# Side-chain substitutions in a nanobody against a Nocardioides protein

The target is a Nocardioides protein containing a signal transduction histidine kinase dimerisation/phosphoacceptor domain; the sequence shown may be only part of it.

Target sequence: MDDDLQADSSGWDLLHTVLGELALPMAVMDDSCRLVHVSPALACLADTRFEPIPSDQVPAYFNLHNASGTRLLEPSELTLVRACAGESVQDSYVTVKPKGGPVRLLRCTAAPLRTAAGGIRGALLVATDATDEQPIVSLPPELRRQRLDALQHELRTPLTALLGHAELLQDHGDALPRELRESLACMTRASDRLRRALDSVSAMLDGRDQRD

Starting nanobody: QVQLVESGGGLVQAGGSLRLSCAASGRTSSINAMGWFRQAQGKEREFVATIMLSAGITYYTNSVKGRFTISRDDATNTVYLQMNSLKPEDTAIYYCAALPRDLPYNVKRESSYQYWGQGTQVTVSS

Predicted structure:
């Protein structure tokens, strides 16, 4: 009986079960550098469904780019493939561009999965979404724009609501005590100044990108 | 238990090409990667290129990327190094090396390779 083959299958089944239960972004390659598991958390981050695939298809399948987001990775640059080649990789950055989700910067750590004799059976990757962990000035240009656009949207929504309610109150200003009318005028002026500041930031970003 | 035999070295003018061959014999099923290292006179031996035999994934040192291509023929247990656009600094003794599957390894690290050929001289004249 070939106990090594049976042990291999049992160990892989246990690993797949554990990775399926954890809420961590993780992936596994076997010793032929085939991607054999992607945890639900990582599949969600990459906005894609997992299928077992060989390493040469992985960059295009997940749309994996270098850290600056300027080119698709080669298979030999994949963090999991580097670990299959015997390298322990700490904090390697890649940009993922999901077809249906936001661009993300991932910080990846990978290590070989070794037998008792020390040979490599595969590799394990753990990923962290590092998009919000980096200073905006350090992000690739596409991620920087995406982050700034999202922030501007988050700020404009409450400002629009504030200005809308201020307008409704001003339409009934004769019924308000003087103190309240003065407070409303101050709120409106402050909100308008903030809106203009956001517009100014947007104009500066558009002008810089057009020069590129 | 694994024997490696290099061939294909020689003298070539700068800009020329050479193809090195390394034939493996013996317990070839016990190796996981085959590659090339080189040693110029007065320098330490350095990694050049390797291929992972199960996955076909290749690695190159930066100074040879785009110029050298490593490939394999599984039917003959032979690995090839196609060297194009050769430069005088490529002059060295080129060693074929093989890495065992059952021991700790890193395909770019010289200490992971346990089987070595005799070396073949490559000389690139200016």

The target's site includes helical residues Ser76, Val81, Cys84 and Ala85, the adjoining Gly86, a patch from Asp31 to Cys33, and a loop carrying Gly118, Gly119 and Ile120 that leads into Arg121. The binder meets it with two loops, CDR2 and CDR3. Numbering is sequential along each chain, not by an antibody scheme.

All structures here are modelled, and the changes in binding are computed estimates that no experiment has checked. Each trial modifies the running best, initially the starting nanobody.

## Trial 1: Arg101→Tyr

Q: What follows from Arg101→Tyr in the binder's CDR3?

A: A large predicted loss. Arg101 only grazes target Gly119, yet the tyrosine variant cannot be placed reliably on the target. So slight a contact does not explain the result.

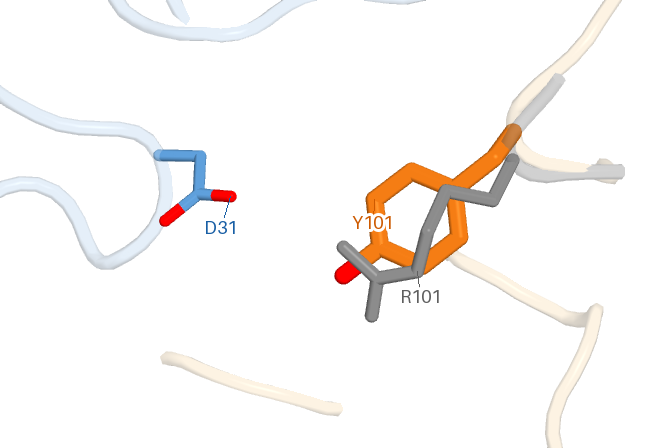
Arg101→Tyr overlaid on the earlier pose near target Asp31, with the old side chain gray, the new one orange and the target blue. These views use one predicted model apiece and draw its polar contacts as dashes; some don't hold up in repeat predictions, and the text doesn't count them.

## Trial 2: Ile57→Leu and Tyr105→Trp

Q: How does the binder fare with Ile57→Leu in CDR2 and Tyr105→Trp in CDR3?

A: It is expected to be a much weaker binder. Ile57 rests against target Ser76 and Val81, while Tyr105 hydrogen-bonds to the Cys84 backbone and contacts Ala85 and Ile120. The variant has no dependable pose. Altered branching or the larger ring could be responsible.

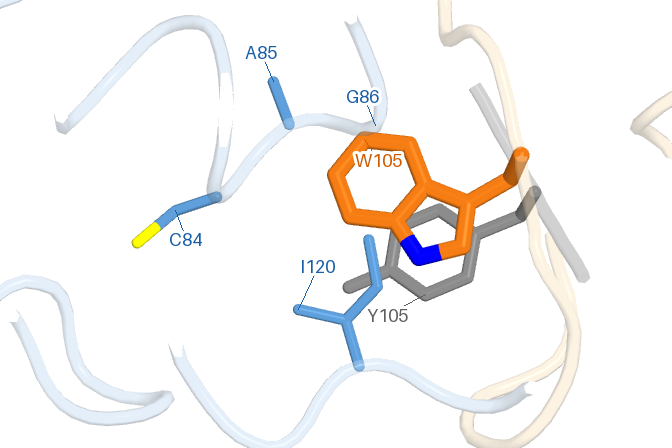
Tyr105→Trp overlaid on the earlier pose, with target Cys84, Ala85, Gly86 and Ile120.

## Trial 3: Val107→Glu

Q: What does Val107→Glu do in the binder's CDR3?

A: It is predicted to be severely damaging. Val107 lies against target Ala85, and their backbones share a hydrogen bond. No clear binding mode emerges with glutamate, whose charge may be poorly accommodated beside alanine's methyl group.

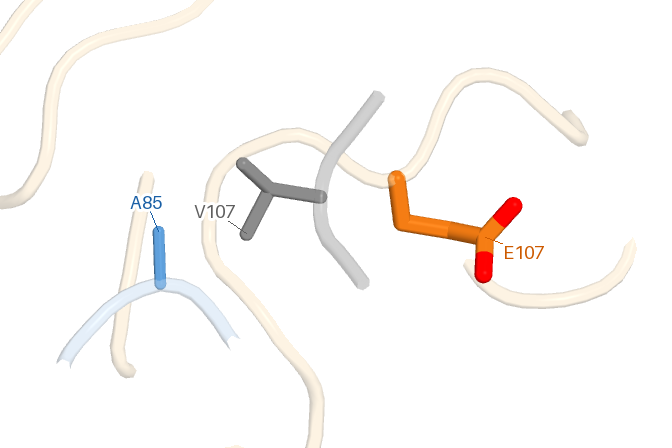
Val107→Glu beside target Ala85.

## Trial 4: Tyr105→Ser

Q: What happens when Tyr105→Ser removes an aromatic ring from the binder?

A: The substitution is predicted to be tolerated, with about no change. Serine gives up the hydrogen bond to target Cys84 and only brushes Ala85, Gly86, Arg114, Gly118 and Ile120. The ring and its bond therefore appear dispensable, although the running best keeps tyrosine.

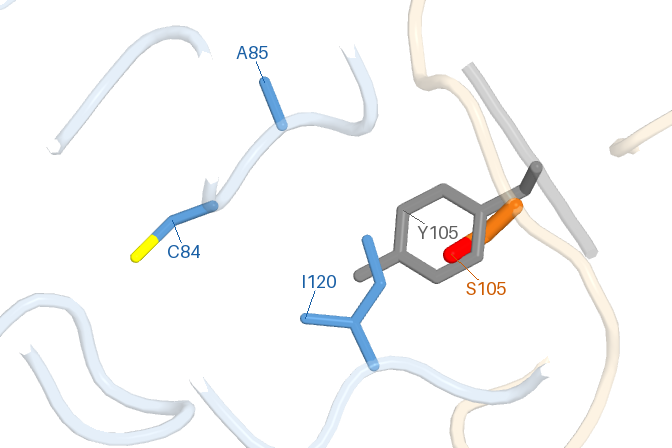
Tyr105→Ser with target Cys84, Ala85 and Ile120.

## Trial 5: Val107→Ile

Q: Val107→Ile adds one carbon to the binder. With what effect?

A: The predicted loss is large. Valine's backbone bond and packing with target Ala85 give way to an uncertain placement. Both side chains are hydrophobic and beta-branched, which suggests that space here is limited.

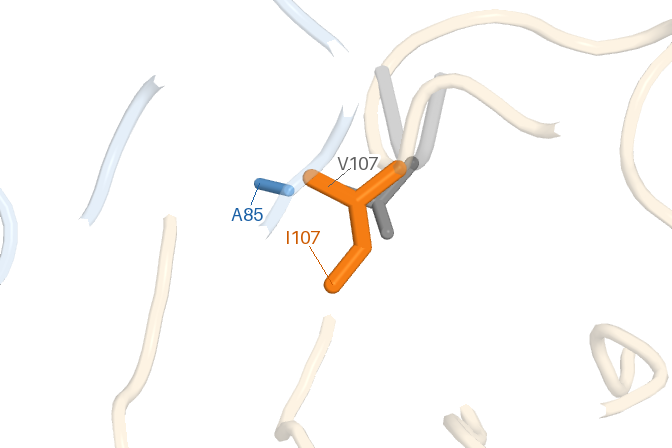
Val107→Ile beside target Ala85.

## Trial 6: Tyr59→Leu

Q: How does Tyr59→Leu in CDR2 affect the binder?

A: A far weaker binder is expected. Tyr59 hydrogen-bonds to the backbone of target Ser76 and leans on Ser76 and Ala85; the leucine variant finds no convincing pose. Leucine lacks both the hydroxyl and the ring's reach, and either may matter.

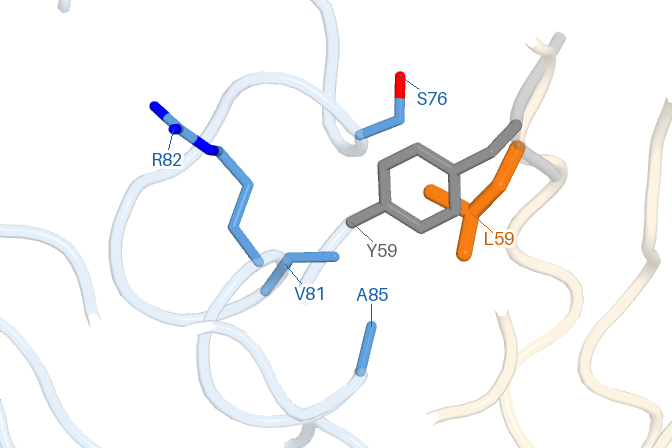
Tyr59→Leu with target Ser76, Val81, Arg82 and Ala85.

## Trial 7: Pro104→Tyr and Val107→Ile

Q: What comes of pairing Pro104→Tyr with Val107→Ile in the binder's CDR3?

A: The pair is predicted to be highly damaging. Pro104 sits against target Gly118 and Val107 against Ala85, but the new contacts cannot be assigned. Isoleucine alone already brings a large predicted loss, and tyrosine does not rescue it.

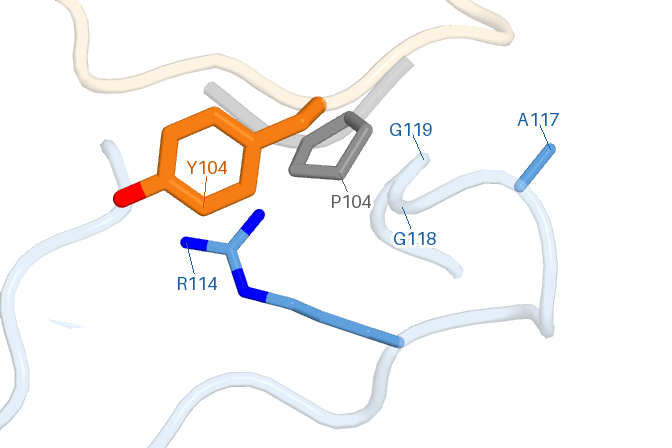
Pro104→Tyr with target Arg114, Ala117, Gly118 and Gly119.

## Trial 8: Leu103→Gly and Tyr105→Lys

Q: How do Leu103→Gly and Tyr105→Lys act together in the binder's CDR3?

A: They bring a large predicted loss. Leu103 lightly touches target Gly118 and Gly119, Tyr105 contacts Cys84, Ala85 and Ile120, and the variant's position is unresolved. Glycine may loosen the loop, or lysine may suit the nonpolar patch poorly; neither effect is isolated.

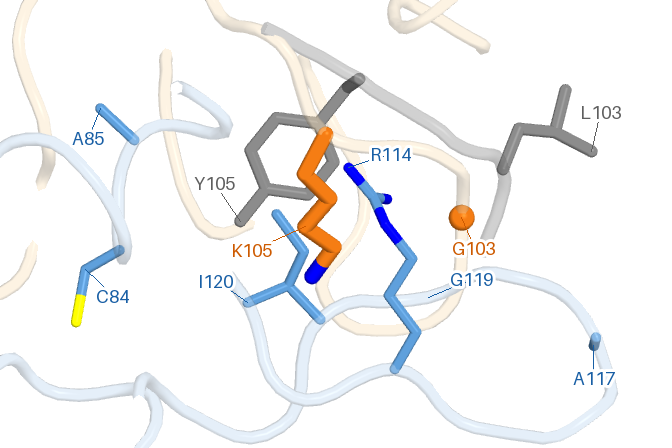
Leu103→Gly and Tyr105→Lys with target Cys84, Ala85, Arg114, Ala117, Gly119 and Ile120.

## Trial 9: Arg101→Glu and Asn106→His

Q: What results from Arg101→Glu plus Asn106→His in the binder's CDR3?

A: This variant is expected to bind much more weakly. Arg101 skims target Gly119 and Asn106 rests on Gly86, whereas the variant has no trustworthy pose. The charge reversal and the added ring cannot be judged separately.

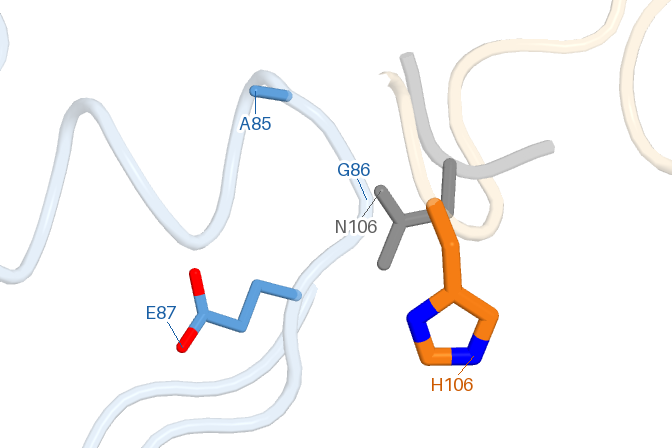
Asn106→His overlaid on the earlier pose, with target Ala85, Gly86 and Glu87.

## Trial 10: Pro104→Tyr

Q: What does the binder substitution Pro104→Tyr do alone?

A: It is predicted to be very damaging. Proline fits against target Gly118, while the tyrosine variant has no settled placement. Glycine allows a close approach to the target's backbone, which may favor a compact residue; proline may also stiffen CDR3.

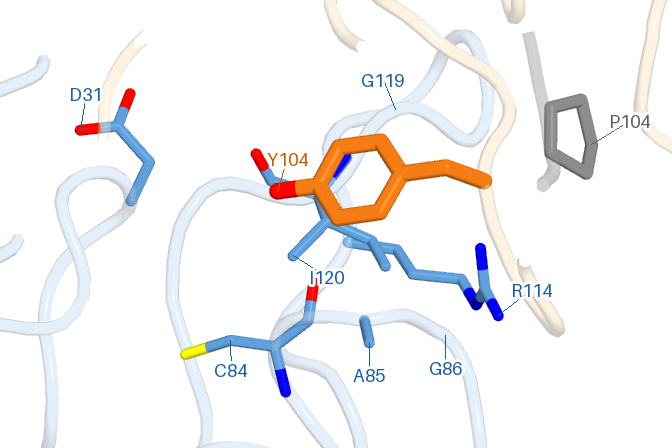
Pro104→Tyr overlaid on the earlier pose, with target residues including Arg114, Gly119 and Ile120.

## Trial 11: Pro104→Phe

Q: How does the binder respond to Pro104→Phe?

A: With a large predicted loss. No reliable arrangement replaces proline's contact with target Gly118. Phenylalanine has no hydroxyl, so aromatic bulk or lost proline rigidity is the likelier cause for both substitutions.

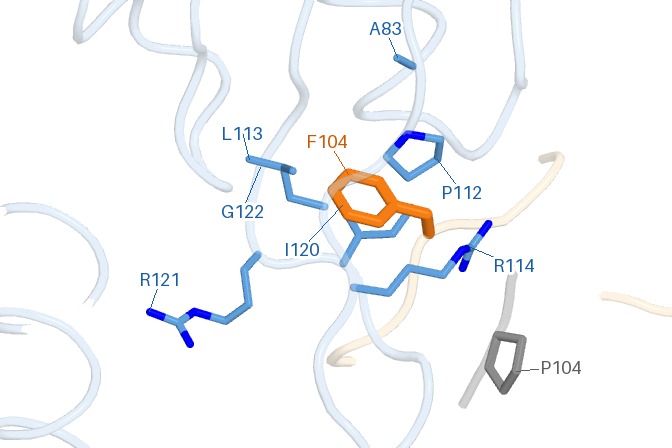
Pro104→Phe overlaid on the earlier pose, with target residues including Arg114, Ile120 and Arg121.

## Trial 12: Pro104→Tyr and Val107→Tyr

Q: What if the binder takes both Pro104→Tyr and Val107→Tyr?

A: Much weaker binding is predicted. The original compact residues meet target Gly118 and Ala85; with two tyrosines, the complex is poorly defined. Pro104→Tyr suffices for such a loss, so little is learned about Tyr107.

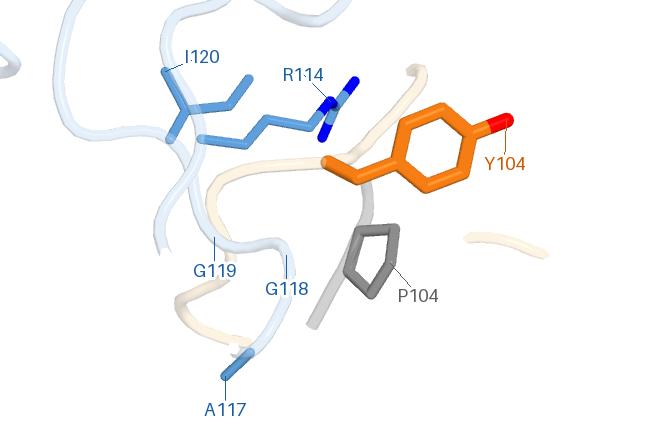
Pro104→Tyr overlaid on the earlier pose, with target Arg114 and Ala117 through Ile120.

## Trial 13: Ile57→Tyr

Q: What is the effect of Ile57→Tyr in the binder's CDR2?

A: It is predicted to be strongly damaging. Isoleucine nestles against target Ser76 and Val81, but the tyrosine variant cannot be positioned with confidence. A long ring with a polar tip may not fit this space.

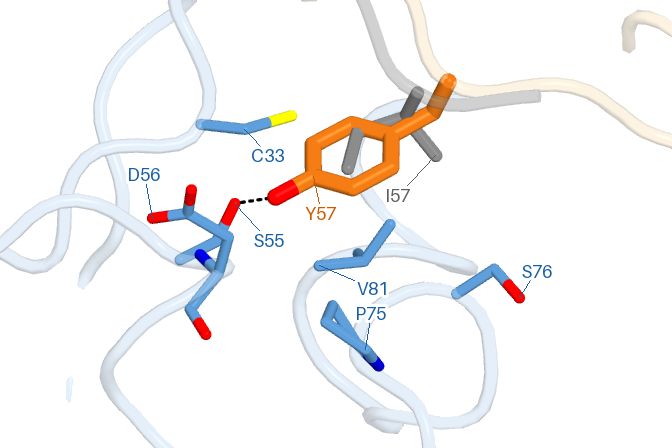
Ile57→Tyr with target Cys33, Ser55, Asp56, Pro75, Ser76 and Val81.

## Trial 14: Ser54→Lys and Pro100→Asp

Q: How does the binder fare with Ser54→Lys in CDR2 and Pro100→Asp in CDR3?

A: The result is a predicted gain, and both substitutions enter the running best. Ser54 scarcely reaches target Asp31 and Ser32, whereas the longer, positive lysine forms a salt bridge with Asp31. Position 100 makes no lasting target contact before or after, and binder Tyr105 loses its hydrogen bond to target Cys84. The salt bridge is a plausible cause, but Asp100 could also contribute through loop shape.

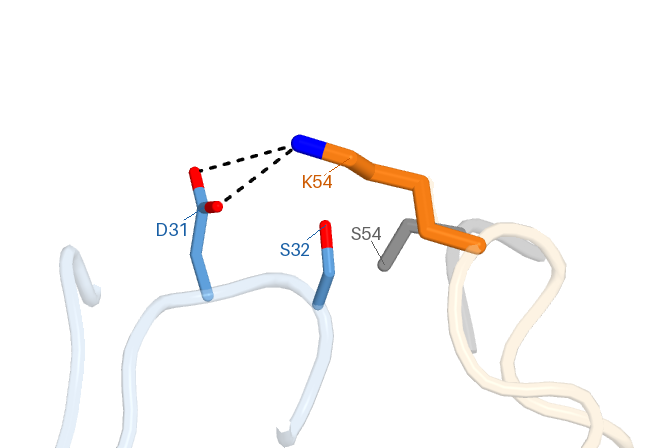
Ser54→Lys with target Asp31 and Ser32.

## Trial 15: Met52→Leu

Q: What follows from Met52→Leu in the binder's CDR2?

A: The variant is expected to be a far weaker binder. Methionine lies across target Cys84 and Ala85, and leucine leaves the pose in doubt. Both are hydrophobic, so methionine's flexible, unbranched shape probably matters.

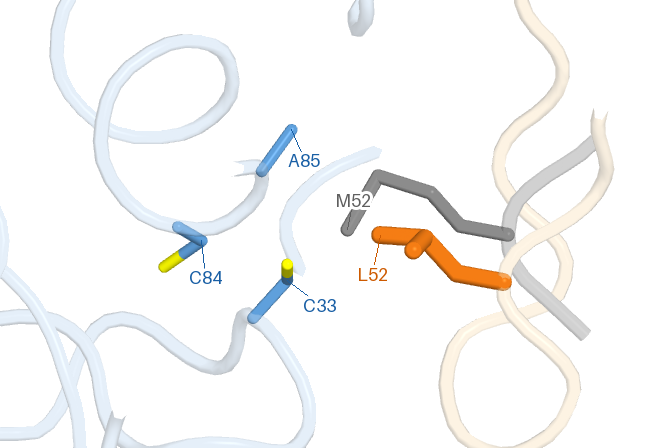
Met52→Leu with target Cys33, Cys84 and Ala85.

## Trial 16: Asn32→Ala

Q: What does Asn32→Ala do in the binder's CDR1?

A: It is predicted to be advantageous, and joins Lys54 and Asp100 in the running best. Neither asparagine nor alanine touches the target consistently, so contacts do not explain the gain. An indirect effect on neighboring loops is possible.

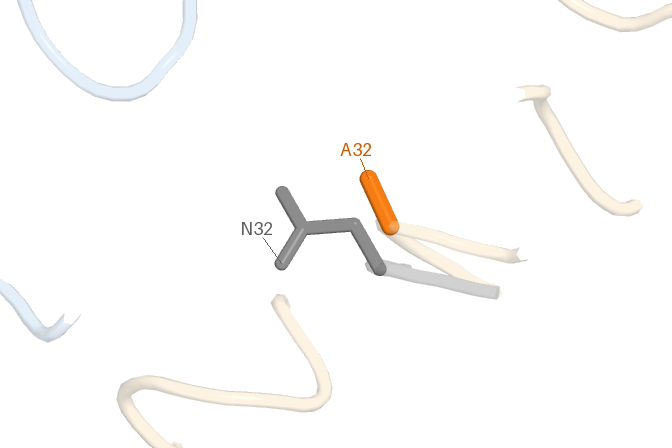
Asn32→Ala, with no target residue near enough to be drawn.

## Trial 17: Val107→Leu

Q: How does Val107→Leu in CDR3 affect the binder?

A: It gives a predicted loss, so valine stays. Leucine retains the backbone hydrogen bond and packing with target Ala85, but binder Met52 trades its contact with Ala85 for one with Cys33. The larger residue may nudge the interface out of position. The loss is milder than with isoleucine, though the two are tested in different backgrounds.

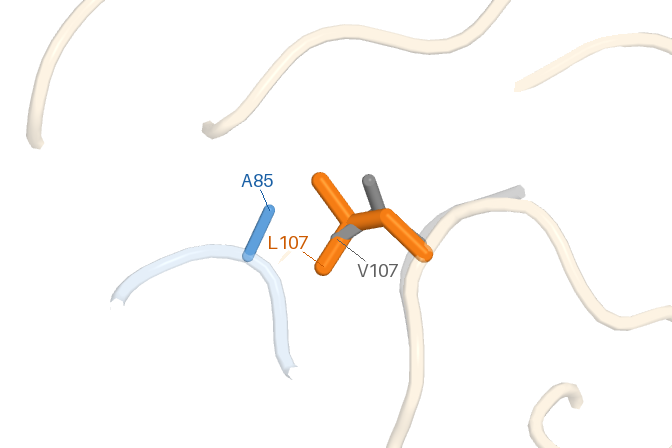
Val107→Leu beside target Ala85.

## Trial 18: Asn106→Phe

Q: What happens with Asn106→Phe in the binder's CDR3?

A: The substitution is predicted to be severely damaging. Asparagine lies against target Gly86, and no credible pose emerges with phenylalanine. A small polar side chain may suit this stretch of backbone better than a bulky ring.

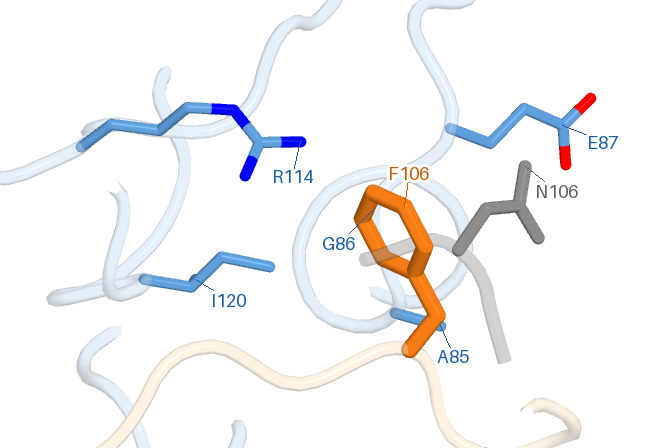
Asn106→Phe with target Ala85, Gly86, Glu87, Arg114 and Ile120.

## The final design: Asn32→Ala, Ser54→Lys and Pro100→Asp

The best design overall carries these three substitutions and is expected to be a much stronger binder than the start.

Final sequence: QVQLVESGGGLVQAGGSLRLSCAASGRTSSIAAMGWFRQAQGKEREFVATIMLKAGITYYTNSVKGRFTISRDDATNTVYLQMNSLKPEDTAIYYCAALDRDLPYNVKRESSYQYWGQGTQVTVSS

Its interface is confidently modelled. Besides the Lys54 salt bridge, it shows binder Asp102 paired with target Arg121, and binder Ala55 touching target Ser32 as well as Cys33. Neither addition can be traced to a single substitution.

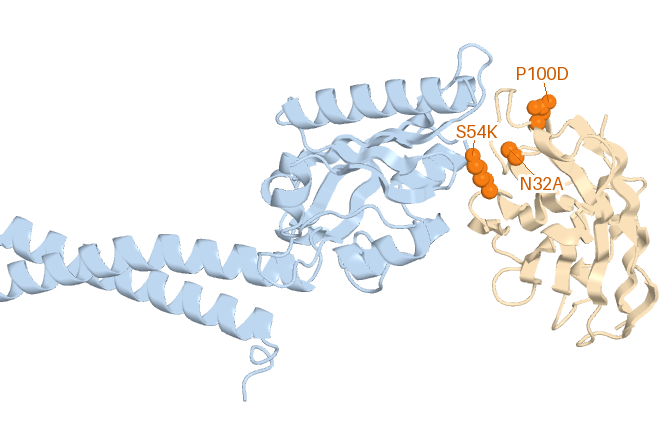
The final complex, with the target pale blue, the binder pale orange and side chains that differ from the start as orange spheres.

## What this target wants from a binder

The predictions favor a close fit around target Ala85, supplied by a flexible hydrophobic Met52, a small Val107 with its backbone hydrogen bond, and Tyr59, which also bonds to target Ser76. Nearby they favor aliphatic Ile57 against target Val81, and compact Pro104 and Asn106 against target Gly118 and Gly86.

Complementary charges also feature in the favored design, with binder Lys54 facing target Asp31 and binder Asp102 facing Arg121, although neither is tested alone. The predictions support keeping binder Ala32, Arg101 and, alongside Lys54, Asp100, while position 105 accepts serine as well as tyrosine. They argue against aromatic rings at binder positions 57, 101, 104 and 106, leucine at 52 or 59, and larger or acidic replacements for Val107.